Nanobody variants against a Planctomycetia 8-oxo-dGTP diphosphatase

Target, 8-oxo-dGTP diphosphatase from Planctomycetia: MKQIAIAVVEHQDRFLIGQRPAGVALAGLWEFPGGKMHATETPEQAAVRECLEETGLVVAAKFRYPDRAHVYAHDAVQLHFVACEPSDPSAVPLAPFRWIARQELSNFEFPAGNRELLAILAQ

Starting nanobody, numbered sequentially along the chain: QVQLVESGGGLVQPGGRLRLSCAASGFTGALVVTQWYRQSPGTERELVAAIWIENGNTDYGDSVKGRFTISRDNAKTTVYLEMNSLKPEDTATYYCSAFFLRRQYWGRGTQVTVSS

Structure prediction before any mutation:
């Protein structure tokens, strides 16, 4: 099972998300920054690294949301959701990532494995 | 004041069974997810099981899969952990945890001891 770390980056009740590009799995869906963990990383370390790589933002890990195991049509993943905050809130994330208000998250389609996380965030 | 209260812990022989309960009170709405964690002295707290309250989806720690079952009552105010085929390594303090309004709440824990 693939180990995936997700940086759930929050600032002032807004979350950092971006649309997945064409030509990749789950193309067109929205996502938080994240990716495959290295064998020696904690979920916190991987989430911070992936966020920096994908968005240019330096973040601090704060706590863990509940993990989720999910089976997609061709893959099984263990999702590690790490609550993060930006170290410099004025920094501008790299495209396609942008800040979206918490109450607007329901307007975006995410991969099915994020469904339970989104229920937490929607409260 | 919001509260999670665990019950059902105790002393049991290897191969035995216990059912833990977690009762939620004082919350102004439905919980999103309720979890069981456990911790033995000198170790870090580890996830045992989770249930997402509205849809009923579950997750289990690798060491308890097939032996433990998490469930909820019809009113969705109490969550249970059915523990079967208990082993000495299951000895721990078991904690109930839940997310509500994007905050995590914890109970005080209940002791489970598996010993001859």
């Amino acid at each position: 099972m693939k180990q995936i770390a997700i940086a759930v980056v929050e600032h002032q009740d807004r979350f950092l998300i971006g649309q997945r590009p064409a030509g990749v799995a789950l193309a067109g869906l929205w996502e938080f920054p994240g990716g495959k963990m290295h064998a020696t990383e904690t979920p916190e370390q991987a989430a911070v690294r992936e966020c920096l790589e994908e968005t240019g933002l330096v973040v601090a890990a704060k706590f863990r949301y509940p993990d989720r195991a999910h089976v997609y049509a061709h893959d099984a993943v263990q999702l590690h959701f790490v609550a993060c905050e930006p170290s410099d809130p004025s920094a501008v994330p790299l495209a396609p990532f942008r800040w979206i208000a918490r109450q607007e998250l329901s307007n975006f389609e995410f991969p099915a494995g994020n469904r339970e996380l989104l229920a937490i965030l929607a409260q | 004041q919001v509260q999670l209260v665990e019950s059902g812990g105790g002393l049991v022989q290897p191969g035995g069974r216990l059912r833990l309960s977690c009762a939620a009170s004082g919350f102004t709405g439905a919980l999103v997810v309720t979890q069981w964690y456990r911790q033995s002295p000198g170790t870090e707290r580890e996830l045992v099981a989770a249930i997402w309250i509205e849809n009923g989806n579950t997750d289990y720690g690798d060491s308890v899969k097939g032996r433990f079952t998490i469930s909820r009552d019809n009113a969705k105010t109490t969550v249970y952990l059915e523990m079967n085929s208990l082993k000495p390594e299951d000895t721990a303090t078991y904690y109930c945890s839940a997310f509500f309004l994007r905050r995590q709440y914890w109970g005080r824990g209940t002791q489970v001891t598996v010993s001859s």

Nothing was measured in a laboratory, and every structure and effect on binding here is a model's prediction.

1. The first variant put proline in place of the nanobody's Phe99, a CDR3 residue that lay against the target's Tyr65, Pro66 and Ile120. It scored far below the starting design, and the model could not place it with confidence. Proline removes the aromatic ring and constrains the backbone, and either change could have been responsible.

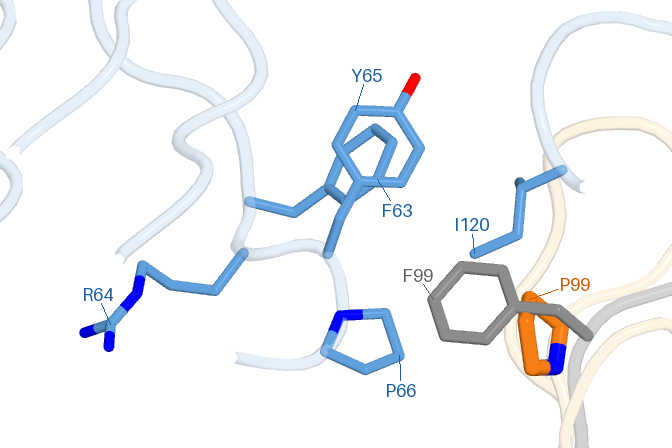
Proline in place of Phe99, overlaid on the starting pose near the target's Tyr65, Pro66 and Ile120, with the old side chain gray, the new one orange and target residues blue. Each close-up shows one of several predicted models, with close polar atoms joined by dashes; a bond that most other predictions lack is treated as absent in the text.

2. Leucine in place of Phe99 offered a different side chain to the same three target residues. The result was a large predicted loss, again without a reliable pose. Leucine is hydrophobic and easy on the backbone, which suggests that this patch needs the breadth of an aromatic ring.

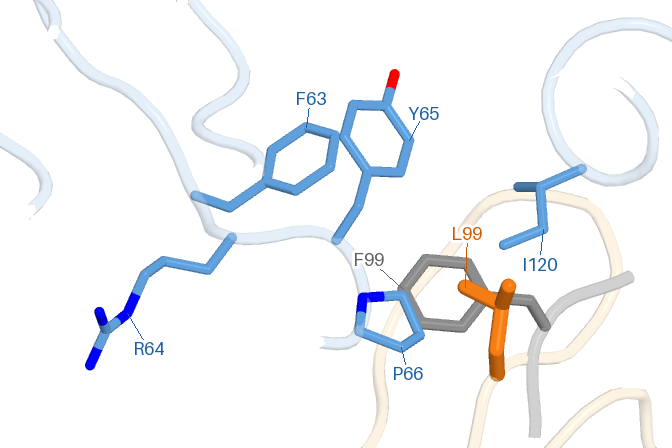
Leucine in place of Phe99, with the target's Phe63, Tyr65, Pro66 and Ile120.

3. Two CDR2 swaps came together, valine in place of Trp52 and tryptophan in place of Asp59. Trp52 had rested on the target's Pro66, Arg68 and Glu116, while Asp59 had lain against Arg68, formed a salt bridge with it and hydrogen-bonded to the Ala69 backbone. By the model, this variant was far less likely to bind, and its placement was uncertain. A broad ring and a charge pair had gone at once, so neither swap could be singled out.

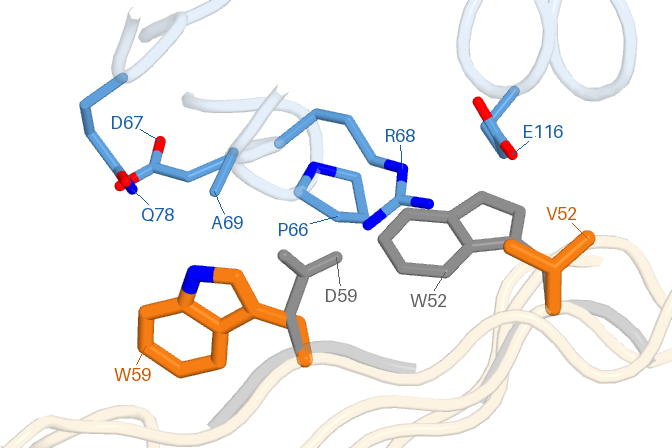
Valine in place of Trp52 and tryptophan in place of Asp59, overlaid on the starting pose near the target's Pro66, Arg68, Ala69 and Glu116.

4. Methionine went in place of the nanobody's Arg102 in CDR3. That arginine formed salt bridges with the target's Glu10 and Asp13 and touched Leu121, Gln123 and the target's own Arg102, despite their like charge. The swap was expected to hurt badly, and no dependable pose emerged. Methionine is long but neutral, so the missing charge was the likely cause.

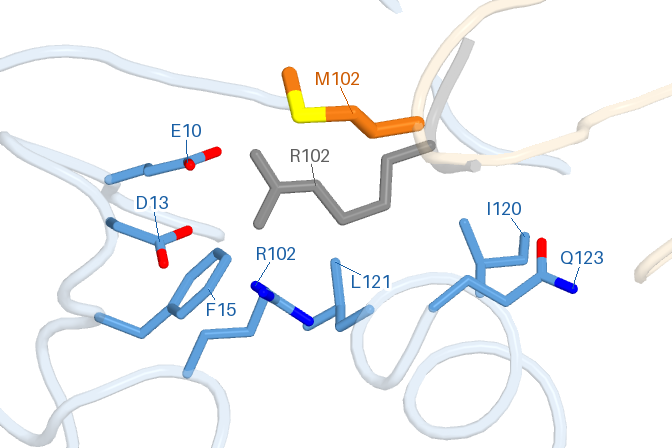
Methionine in place of the nanobody's Arg102, overlaid on the starting pose near the target's Glu10, Asp13, Arg102 and Leu121.

5. Still on the starting design, phenylalanine in place of Asn55 changed a CDR2 residue that hydrogen-bonded to the target's Glu116. This variant scored above the start and became the running best. The ring settled on Arg115, Glu116 and Ala119 of a target helix, where alanine and the carbon stems of the charged residues offer a nonpolar surface. That packing apparently outweighed the lost hydrogen bond, along with two others, from the nanobody's Thr58 to Arg68 and from Asp59 to Ala69.

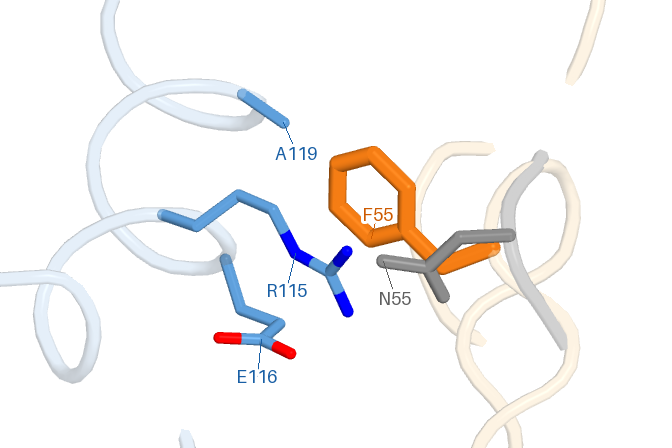
Phenylalanine in place of Asn55, with the target's Arg115, Glu116 and Ala119.

6. With Phe55 retained, the next variant had alanine in place of Val32 and tryptophan in place of Phe99. Val32, in CDR1, had touched the target's Ala119, Ile120 and Gln123, and Phe99 had covered Tyr65, Pro66 and Ile120. The pair gave a predicted gain, and both swaps were carried forward. Trp99 kept the earlier contacts and also reached Phe63, while Ala32 touched only Ile120 and the nanobody's Gln35 left Pro66. The larger ring may have filled the patch better, or the smaller residue may have eased the fit against the helix.

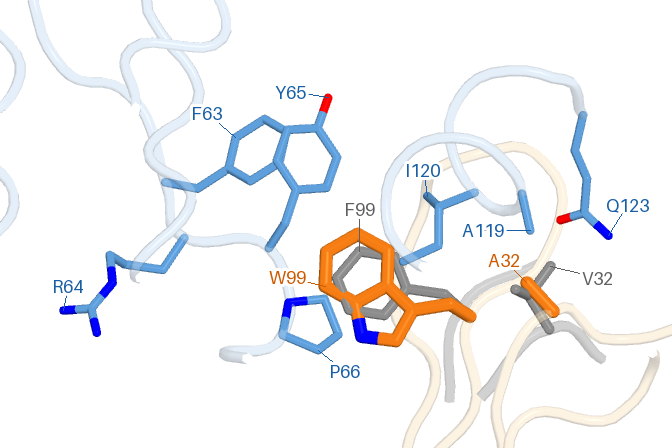
Alanine in place of Val32 and tryptophan in place of Phe99, with the target's Phe63, Tyr65, Pro66, Ala119, Ile120 and Gln123.

7. Isoleucine in place of Phe55 was paired with leucine in place of Asp59. The old residues had supplied the packing on the target's Arg115, Glu116 and Ala119 and the salt bridge to Arg68, respectively. The variant fell far below the running best. Both new side chains only grazed the target, and the nanobody's Trp52 slipped off Pro66 and Ile120, although it gained a hydrogen bond to the Glu116 backbone. Losing either the ring or the charge could explain the drop.

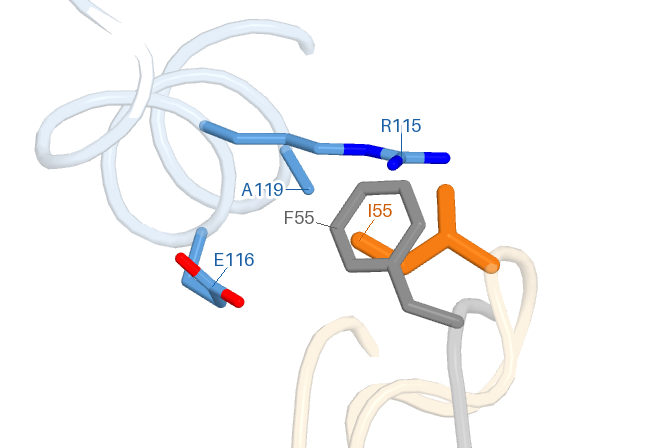
Isoleucine in place of Phe55, with the target's Arg115, Glu116 and Ala119.

8. Proline in place of Leu31 altered a CDR1 position that only brushed the target's Gln123. The model rated this variant more likely to bind, making it the running best. Pro31 was just as peripheral, so the contacts did not explain the gain. Proline may have steadied the loop in a useful shape.

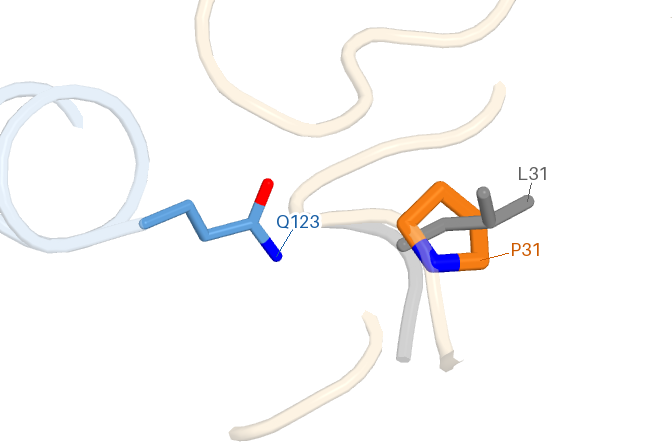
Proline in place of Leu31, with the target's Gln123.

9. Leucine in place of the nanobody's Arg102 returned to the residue that paired with the target's Glu10 and Asp13 and lay against its Arg102 and Leu121. A large predicted loss followed. Leucine kept the packing but neither salt bridge, and the nanobody's Asn57 lost a hydrogen bond to Arg115. As with methionine, the charge pairs seemed to be worth much more than relief from the nearby positive charge.

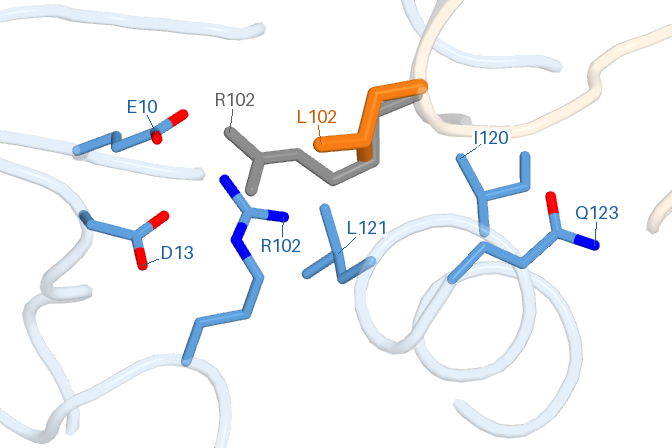
Leucine in place of the nanobody's Arg102, with the target's Glu10, Asp13, Arg102 and Leu121.

10. This variant combined isoleucine in place of Trp52 with alanine in place of Leu101. Trp52 by now spanned the target's Pro66, Glu116 and Ile120, while Leu101, in CDR3, lay against Gln123 and held it with a backbone hydrogen bond. Together the swaps were expected to hurt greatly. Ile52 sat on Arg115, Glu116 and Ala119, and the nanobody's Phe55 lost the first two of those contacts. Ala101 kept the hydrogen bond without the packing, so either swap could have contributed.

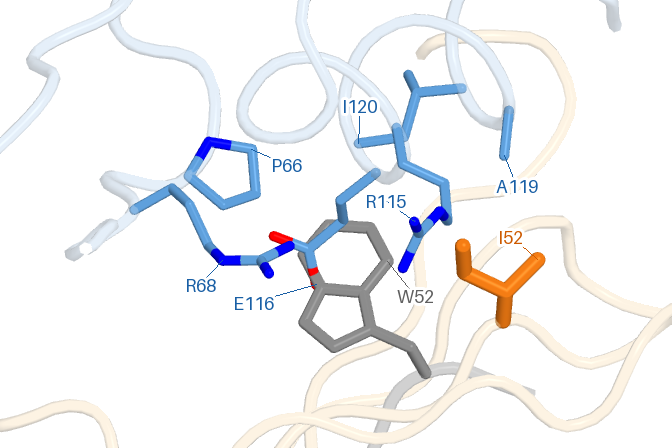
Isoleucine in place of Trp52, with the target's Pro66, Arg115, Glu116, Ala119 and Ile120.

11. Glutamate went in place of Pro31, which had little contact beyond a light touch on the target's Gln123. It scored below the running best. Glu31 found no new partner, leaving the contacts uninformative. With both leucine and glutamate behind proline, an effect on loop shape remained a reasonable inference.

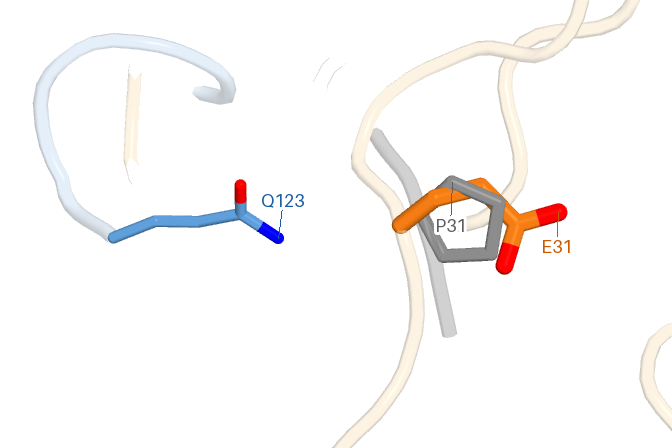
Glutamate in place of Pro31, with the target's Gln123.

12. Tyrosine in place of Phe100 added a hydroxyl to a CDR3 ring that scarcely reached the target's Gln123. Predicted binding was essentially unchanged, and the swap was not kept. Tyr100 stayed at the margin, where the hydroxyl presumably had little to gain or disturb.

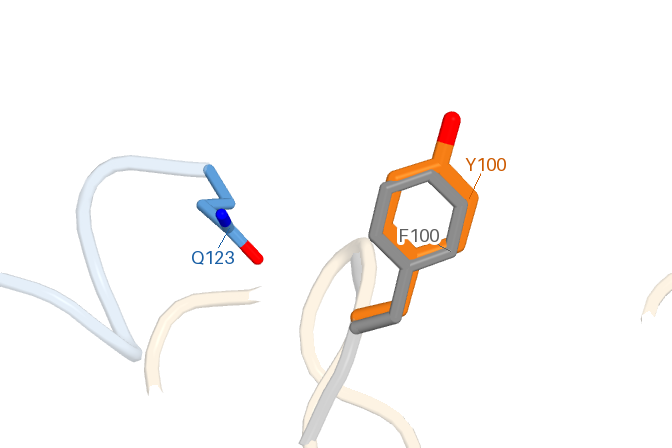
Tyrosine in place of Phe100, with the target's Gln123.

13. Isoleucine in place of Trp52 was then tried alone, at the position spanning the target's Pro66, Glu116 and Ile120. By the model, it was less likely to bind than the running best. Ile52 shifted to Arg115 and Ala119, and Phe55 again lost Arg115 and Glu116. New contacts from the nanobody's Val33 to Glu116 and Ile120 did not compensate, probably because isoleucine could not bridge the target's loop and helix as tryptophan did. The milder loss than in variant 10 suggested that Leu101's side chain also mattered.

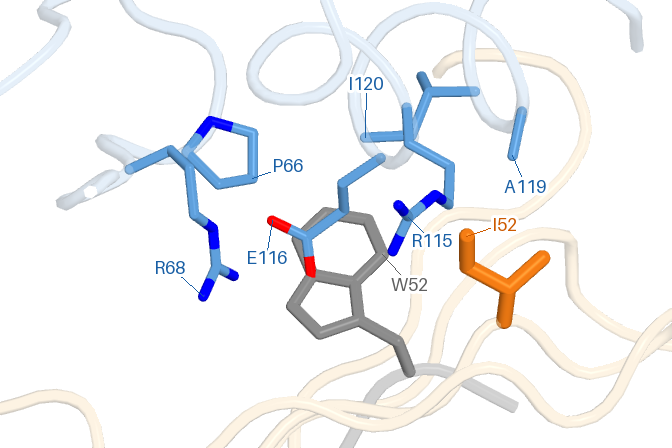
Isoleucine in place of Trp52 as a single swap, with the target's Pro66, Arg115, Ala119 and Ile120.

14. Lysine in place of Phe55 came with phenylalanine in place of Trp99. Phe55 had covered the target's Arg115, Glu116 and Ala119, and Trp99 its Phe63, Tyr65, Pro66 and Ile120. The predicted loss was large. Phe99 still reached all four partners, whereas Lys55 hardly met Arg115 and Asn57 lost its hydrogen bond there. That cast more suspicion on the lysine, a positive charge beside an arginine, though the swaps were not separated.

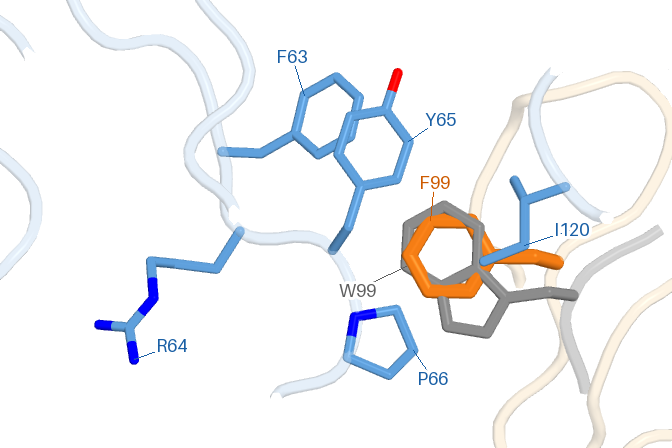
Phenylalanine in place of Trp99, with the target's Phe63, Tyr65, Pro66 and Ile120.

15. Proline in place of Ala32, which touched the target's Ile120, was combined with tyrosine in place of Phe100, at the fringe near Gln123. The variant scored far below the running best. Pro32 added contacts with Ala119 and Gln123, but the backbone hydrogen bond from the nanobody's Ala30 to Gln123 disappeared. Since Tyr100 alone had been neutral, the likelier cause was a second consecutive proline distorting CDR1.

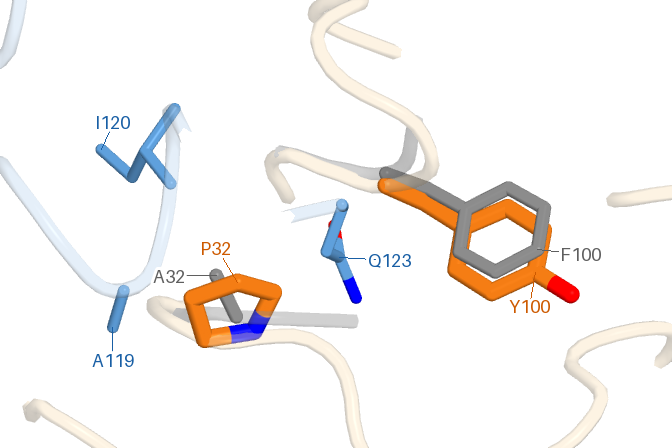
Proline in place of Ala32 and tyrosine in place of Phe100, with the target's Ala119, Ile120 and Gln123.

16. The next swaps were tryptophan in place of Val33 and tyrosine in place of Trp52. Val33, in CDR1, just skimmed the target's Ile120, and Trp52 lay across Pro66, Glu116 and Ile120. The combination was expected to hurt severely, and the model found no convincing pose. Trp33 may have crowded the interface, or Tyr52 may have covered too little of it.

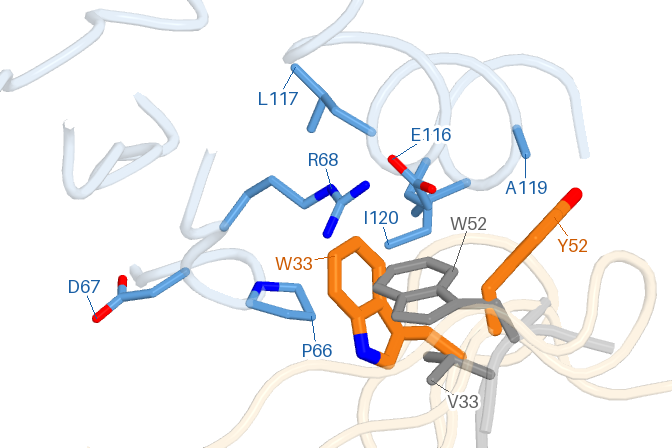
Tryptophan in place of Val33 and tyrosine in place of Trp52, with the target's Pro66, Glu116 and Ile120.

17. Valine in place of Ala32 was joined by aspartate in place of Phe55. Ala32 had touched the target's Ile120, and Phe55 its Arg115, Glu116 and Ala119. The model judged the variant far less likely to bind. Val32 regained Ala119 and Gln123, and Asp55 formed a salt bridge with Arg115 but sat near the like-charged Glu116. The nanobody's Asn57 lost both its hydrogen bonds, and its Arg102 lost the salt bridge to Glu10. Trading a ring for a charge probably suited this mixed surface poorly, although valine may have shared the blame.

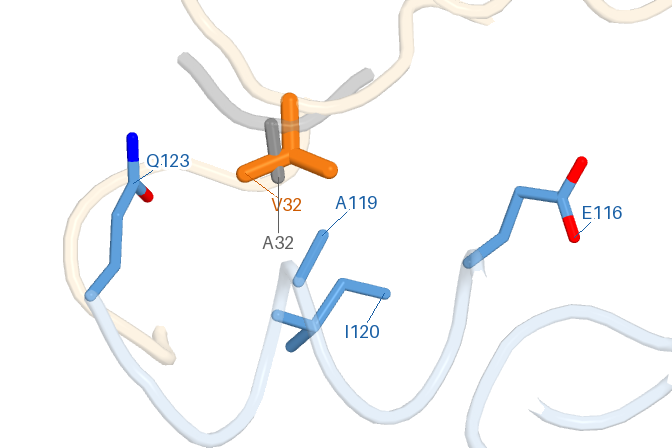
Valine in place of Ala32, with the target's Ala119, Ile120 and Gln123.

The best design overall was variant 8, carrying Pro31, Ala32, Phe55 and Trp99. It scored far above the start, with a confidently predicted interface.

Its sequence: QVQLVESGGGLVQPGGRLRLSCAASGFTGAPAVTQWYRQSPGTERELVAAIWIEFGNTDYGDSVKGRFTISRDNAKTTVYLEMNSLKPEDTATYYCSAWFLRRQYWGRGTQVTVSS

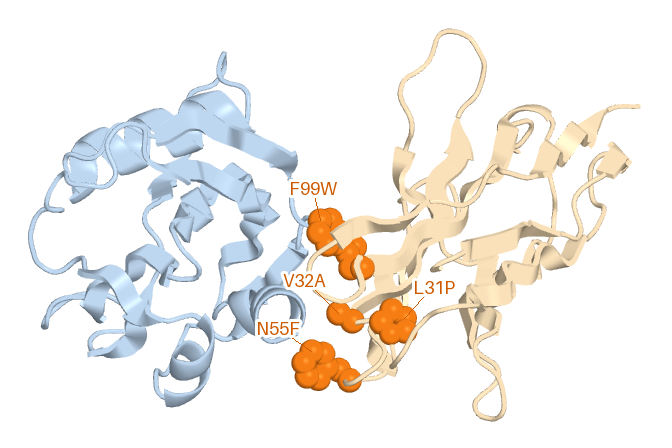
The whole final complex, with the target pale blue, the nanobody pale orange and the side chains that differ from the start as orange spheres.

The predictions favored three aromatic side chains on the nanobody: Trp99 over the target's Phe63, Tyr65, Pro66 and Ile120, Trp52 between Pro66 and the helix, and Phe55 along Arg115, Glu116 and Ala119. The case for tryptophan over phenylalanine at 99, and for alanine at 32, rested on paired swaps. Among polar contacts, the nanobody's Arg102 had the clearest support, as a positive partner for Glu10 and Asp13. The best design also kept Asp59 against the target's Arg68, though that residue was never changed alone, and Asn57 hydrogen-bonded to Arg115 and Glu116. Near the target's Gln123, the model preferred proline at nanobody position 31 and apparently leucine at 101, with the backbones of Ala30 and Leu101 supplying hydrogen bonds. Position 100 accepted phenylalanine or tyrosine.

The predictions argued against aliphatic residues at nanobody positions 52 and 99 and hydrophobic replacements for its Arg102. Less directly, they disfavored charge or isoleucine at 55, loss of the acid at 59, proline at 32 and bulk at 33. By the model, this target wanted broad rings on its exposed nonpolar surface, with the flanking salt bridges left intact.